# Side-chain swaps in a minibinder against an Actinomadura cyclase

A loop proline marks this site on a cyclase from Actinomadura. Around it lie strands mixing acidic and nonpolar side chains, and a charged helix.

Target sequence: MGTITESVNVTVPVAVAYRQWTRSETFPRFMAGVREVRRIDEATTRWAARGGGVVREFDVTVVERLPQERIAWTSPDGPLHSGVVTFRRLDATTARVTVRLEFDPERIAARTGDRAGALTRRLKGDLQRFKRLVEGRARDVDGVTV

Starting 90-residue minibinder: HYSAAQLRRMIRRLKRAIMRLAKRRYRVHKRLREQSGDDDRRGRRGGRPGRPLSDAERERLRREIERLYRQIKRLMRQLYRLERELRRAQ

Backbone model:
């Protein structure tokens, strides 16, 4: 099993960053290749994502949810084995979001020939898009509904 | 040795089993989380939902979560072995 970890700092309160991550329908806006995420039950969502020119469906099941602290999940049908996202308060208006992913290096290598590096670049890009999404929405909401 | 068709069936069953265990782990974790901070009632023992958990009950649930995690990990390793076998059989 291979593991990668990436972080991004976001200029929003930790509660806002956590709440954004729990809005599963917004994952397509920041995760490359994700077309749709639908809720199946309180712990499980069904994803449709493109990889290698093919759209595949798979389920993601949450195994742990600690408000404003972490969400852990597993997905035996998905491209990645499991993951954890953690949220750390840096100050009243800033949080750090860290994602750790577990994956099978043989599965990744067979598809791309580039293992941790390609996945790392994708995760960094996804986190930068998440940062832009949450910071844009937070400014709009704070300016209107505070 | 198993045929490709047999391996596909075994893999499907294993994936379902992993997902069932993951849902169970989530439900147990949710019980622990929801019961641990509510103290506006007098503590009562019994099987009723919503009552505060004792320290012993909380520890039992933590052990159950850990057991489910280890079981899920074991089944995921088996899944990867079967997936390799399927690639070789094709």
């Amino acid at each position: 099993m291979g593991t990668i970890t990436e972080s991004v700092n976001v200029t929003v309160p930790v509660a806002v960053a956590y709440r954004q991550w729990t809005r599963s329908e917004t994952f397509p806006r920041f995760m490359a290749g994700v077309r749709e995420v639908r809720r199946i039950d309180e712990a499980t969502t069904r994803w449709a994502a493109r990889g290698g020119g093919v759209v595949r469906e798979f389920d993601v099941t949450v195994v742990e949810r600690l408000p404003q602290e972490r969400i852990a999940w597993t997905s035996p049908d998905g491209p990645l084995h499991s993951g954890v996202v953690t949220f750390r308060r840096l100050d009243a208006t800033t949080a750090r979001v860290t994602v750790r992913l577990e994956f099978d290096p043989e599965r990744i290598a067979a598809r791309t020939g580039d293992r941790a590096g390609a996945l790392t670049r994708r995760l960094k890009g996804d986190l930068q898009r998440f940062k832009r999404l949450v910071e844009g929405r937070a400014r709009d909401v704070d300016g209107v509904t505070v | 040795h198993y045929s490709a068709a047999q391996l596909r069936r075994m893999i499907r069953r294993l994936k379902r089993a992993i997902m069932r265990l993951a849902k169970r782990r989530y439900r147990v974790h949710k019980r622990l989380r929801e019961q641990s901070g509510d103290d506006d009632r007098r503590g009562r023992r019994g099987g009723r939902p919503g009552r505060p958990l004792s320290d012993a009950e909380r520890e039992r649930l933590r052990r159950e979560i850990e057991r489910l995690y280890r079981q899920i990990k074991r089944l995921m390793r088996q899944l990867y072995r079967l997936e390799r076998e399927l690639r070789r059989a094709q």

All structures and outcomes here are computed predictions, untested by experiment.

At the start, binder K15, I18 and M19 in helix 1 and M76 and L79 in helix 2 surround that proline, target P76. Helix 1 continues along target T61 to L66, while helix 2 reaches target E106 and R107. Every swap is made in the binder, on the running best.

## Mutant 1: R25K and Y26F

The R25K and Y26F change is predicted to help binding. In helix 1, K25 keeps the contact with target V63. F26 still rests against target E42, A43, V62 and V63, but loses tyrosine's hydrogen bond to R65. The hydroxyl appears dispensable on this partly nonpolar patch, though neither swap can be credited alone. Both carry forward.

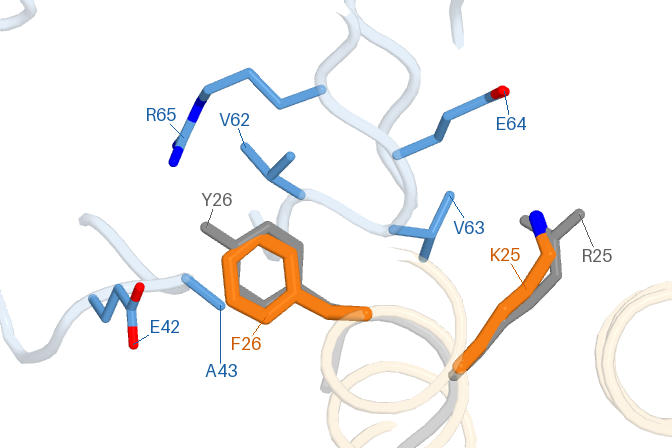
Y26F and R25K, with old side chains gray, new ones orange, and target E42, A43 and V62 to R65 blue. Each close-up shows one of several predicted models, with close polar atoms joined by dashes; the description keeps to bonds found in a majority of the models.

## Mutant 2: F26K and R87H

Under the F26K and R87H variant, interaction with the target is expected to be strongly disfavoured. No reliable binding arrangement emerges. Binder R87 in helix 2 only grazes target E106 and A110, so trading the well-seated F26 ring for a charge is the likelier cause. Both swaps are dropped.

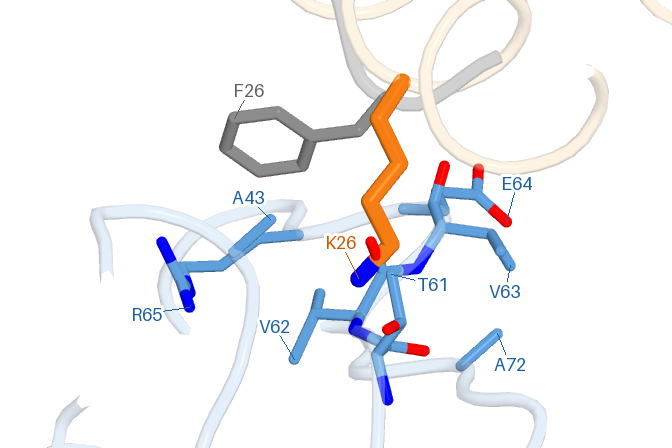
F26K overlaid on the earlier pose, near target A43 and T61 to R65.

## Mutant 3: A22I and K23R

A22I with K23R, compared with the running best, produces much looser predicted binding. Beforehand, binder A22 meets target T61 and binder K23 pairs with target D41; afterwards, the complex is poorly defined. Arginine preserves the charge, so crowding by the branched isoleucine is the more plausible problem. Neither is kept.

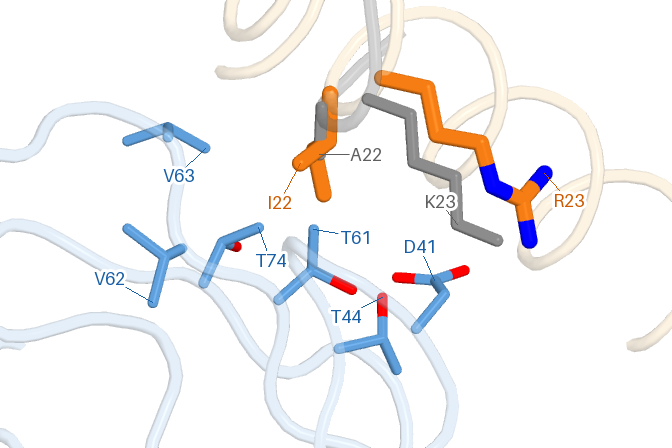
A22I and K23R overlaid on the earlier pose, near target D41, T44 and T61.

## Mutant 4: K25W

The K25W change is predicted to hurt binding severely. Binder K25 lies against target V63, whereas the mutant cannot be placed with confidence. A rigid indole may not fit where a flexible chain does. K25 stays.

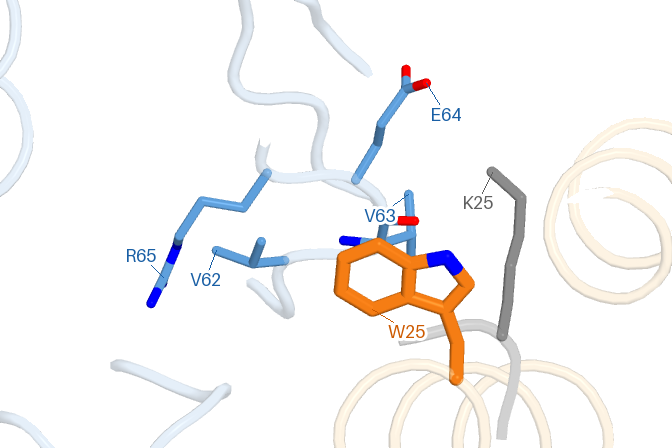
K25W beside target V62 to R65.

## Mutant 5: I18A

With I18A, the modelled interaction is strongly disfavoured. Binder I18 presses against target P76, and shortening it leaves no dependable pose. Alanine probably cannot reach far enough to cover the proline's nonpolar ring. I18 stays.

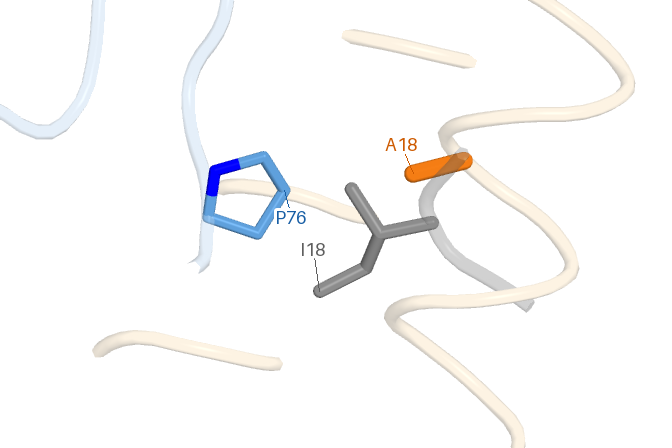
I18A beside target P76.

## Mutant 6: F26K and Y80H

F26K with Y80H gives far looser computed binding than the running best. Binder Y80 in helix 2 touches target M1, H81 and D104 and hydrogen-bonds to R107; the mutant's contacts are unresolved. A second setback involving F26K points toward that swap, although the smaller ring at 80 may contribute. Both are discarded.

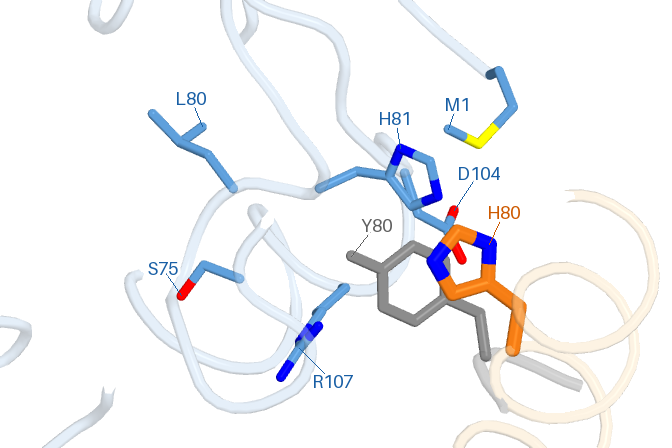
Y80H overlaid on the earlier pose, among target M1, H81, D104 and R107.

## Mutant 7: K15F and M19F

The K15F and M19F change is expected to hurt binding greatly. Both original residues touch target P76, with K15 also forming a salt bridge to target D77 and M19 meeting target D59. The mutant has no convincing placement, perhaps because bulky, uncharged rings suit this acidic rim poorly. Neither carries forward.

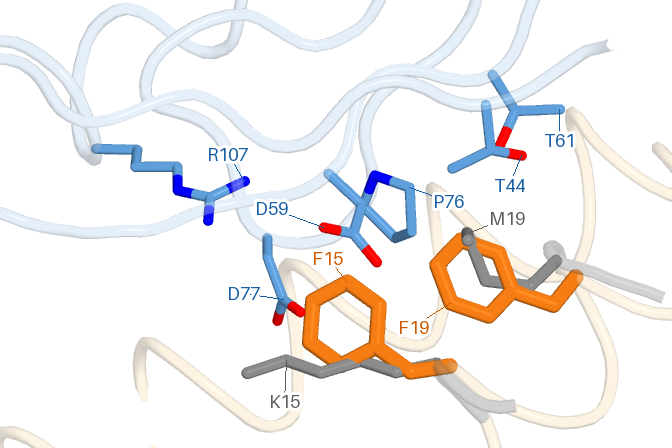
K15F and M19F overlaid on the earlier pose, near target D59, P76 and D77.

## Mutant 8: R84H

Under R84H, the predicted interaction is essentially unaffected. This helix 2 position loses its salt bridge to target D104 and now only brushes E106. Binder R87 picks up a bridge to target D104, which may compensate. The running best keeps R84.

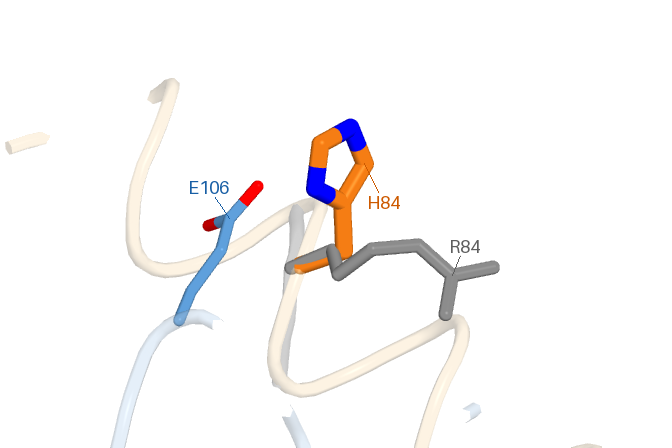
R84H near target E106, with the old binder overlaid on the new pose.

## Mutant 9: R33Y

R33Y produces much tighter predicted binding than the running best. Late in helix 1, arginine touches target L66 and P67, while tyrosine touches only L66, plausibly offering that leucine a better nonpolar face. Binder K25 also gains a salt bridge to target E64, and binder H29 regains contact with target R65, though binder K30 now sits near that like charge. Y33 carries forward.

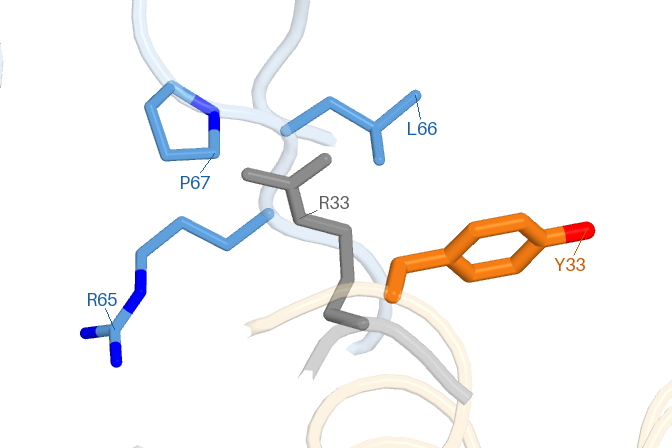
R33Y beside target R65, L66 and P67.

## Mutant 10: K15Q and H29N

The K15Q and H29N change hurts modelled binding. Binder Q15 trades the salt bridge with target D77 for a hydrogen bond to the P76 backbone. Binder N29 hydrogen-bonds to the backbone of target R65 but loses histidine's packing against R65 and L66. Either loss could matter, and neither swap is kept.

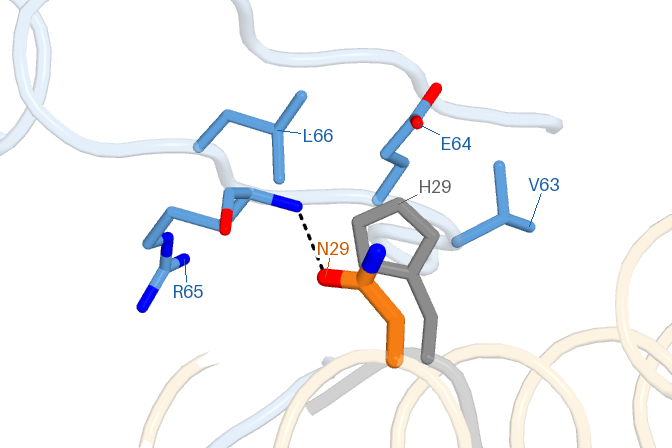
H29N beside target V63 to L66.

## Mutant 11: K15Q

With K15Q alone, the interaction is expected to be about the same. Glutamine again gives up the bridge to target D77 and bonds to the P76 backbone, while still touching both residues. This implicates H29N in the previous result. K15 stays.

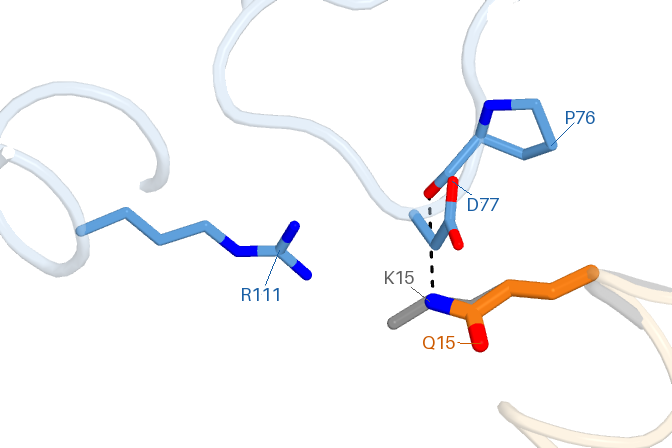
K15Q near target P76, D77 and R111.

## Mutant 12: F26L and R87E

F26L with R87E yields far looser predicted binding than the running best, with no trustworthy pose. Leucine lacks the flat ring that F26 lays against target A43, V62 and V63. Glutamate puts a negative charge where R87 pairs with target D104 and E106. Either could be responsible, and both are dropped.

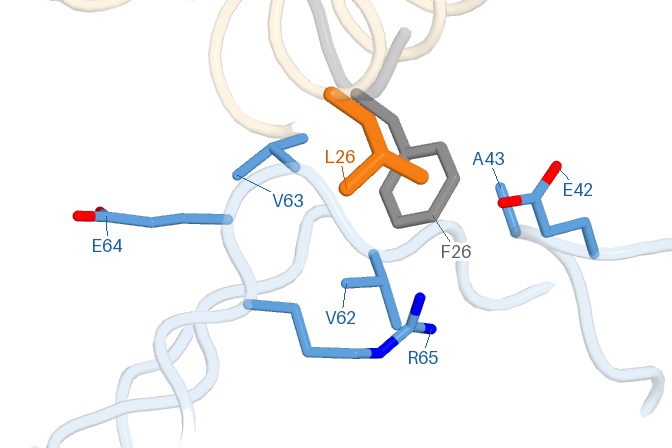
F26L among target E42, A43 and V62 to R65.

## Mutant 13: H29F

The H29F change is predicted to hurt binding sharply. The binder adopts a different pose, with position 29 leaving target E64, R65 and L66 for T3 and E102. The original spot may need histidine's smaller, polar ring. H29 stays.

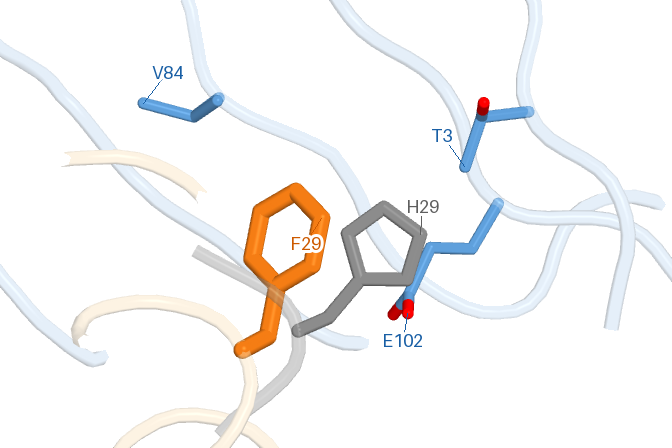
H29F near target T3, V84 and E102, with the old binder overlaid on the new pose.

## Mutant 14: M19K and M76F

Under the M19K and M76F variant, the computed interaction is favoured. Binder M19 touches target D59, T61 and P76; lysine keeps P76 and forms salt bridges to D59 and D77, as binder K15 loses its own bridge. In helix 2, F76 extends methionine's contact with target P76 and H81 to T74 and S75. Charge pairing and broader packing may both contribute, and the swaps carry forward together.

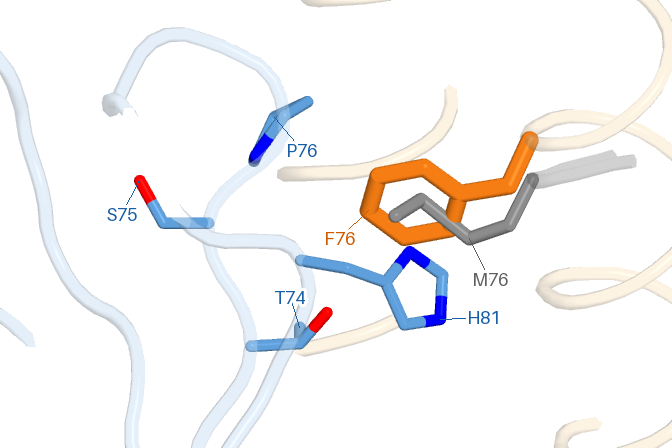
M76F against target T74, S75, P76 and H81.

## Mutant 15: H29N

H29N alone gives looser predicted binding than the running best. Asparagine again exchanges packing against target R65 and L66 for a backbone hydrogen bond. Binder K19 also loses its bridge to target D59, and binder F26 loses target V63, suggesting that histidine helps seat the helix. H29 is retained.

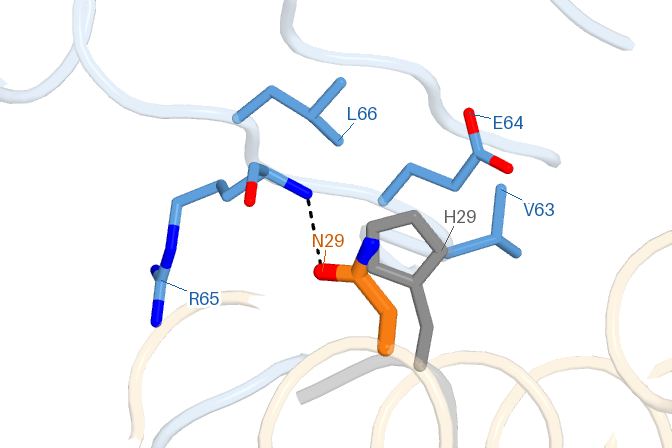
H29N alongside target V63, E64, R65 and L66.

## Mutant 16: S3T and K15Q

The S3T and K15Q change is predicted to be neutral for binding. Binder position 3, in a loop, makes no lasting target contact either way. Q15 still touches target P76 and D77 and removes a positive charge near target R107 and R111, while binder K25 loses its bridge to target E64. These effects may be small or may cancel. Neither swap is adopted.

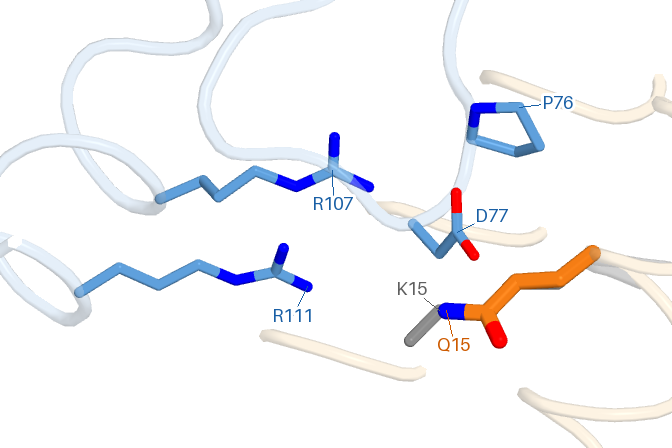
K15Q near target P76, D77, R107 and R111.

## What this target wants

The best design carries M19K, R25K, Y26F, R33Y and M76F. It is predicted to bind far better than the start, through a confidently modelled interface.

Final sequence: HYSAAQLRRMIRRLKRAIKRLAKRKFRVHKRLYEQSGDDDRRGRRGGRPGRPLSDAERERLRREIERLYRQIKRLFRQLYRLERELRRAQ

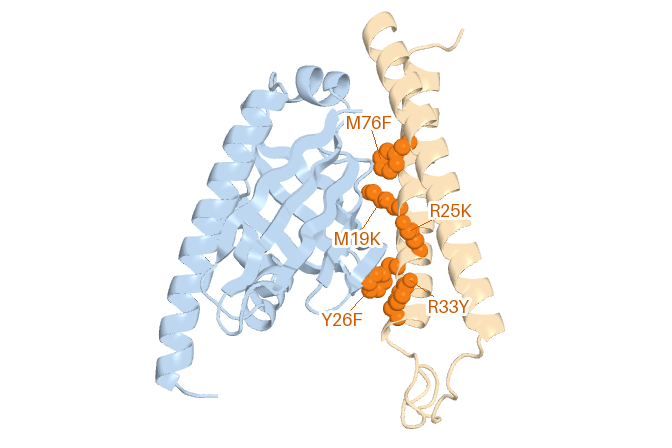
The final complex, with the target pale blue, the binder pale orange and changed side chains as orange spheres.

The predictions favour nonpolar cover over target P76 from binder I18, F76 and L79, with Y80 nearby against target H81. Along the target strand, they favour a small residue at binder 22, flexible lysine at 25, phenylalanine at 26, histidine at 29 and tyrosine at 33, the only gain traced to a single swap. Complementary charges border these contacts: binder K19, K23 and R87 face target acids, and binder E83 faces target arginines. Binder position 15 tolerates glutamine, and 84 tolerates histidine.

In the binder, the predictions argue against alanine at 18, tryptophan at 25, and asparagine or phenylalanine at 29. With less certainty, because the swaps come in pairs, they also discourage added bulk at 22, losing the ring at 26, phenylalanines at 15 and 19, and an acid at 87.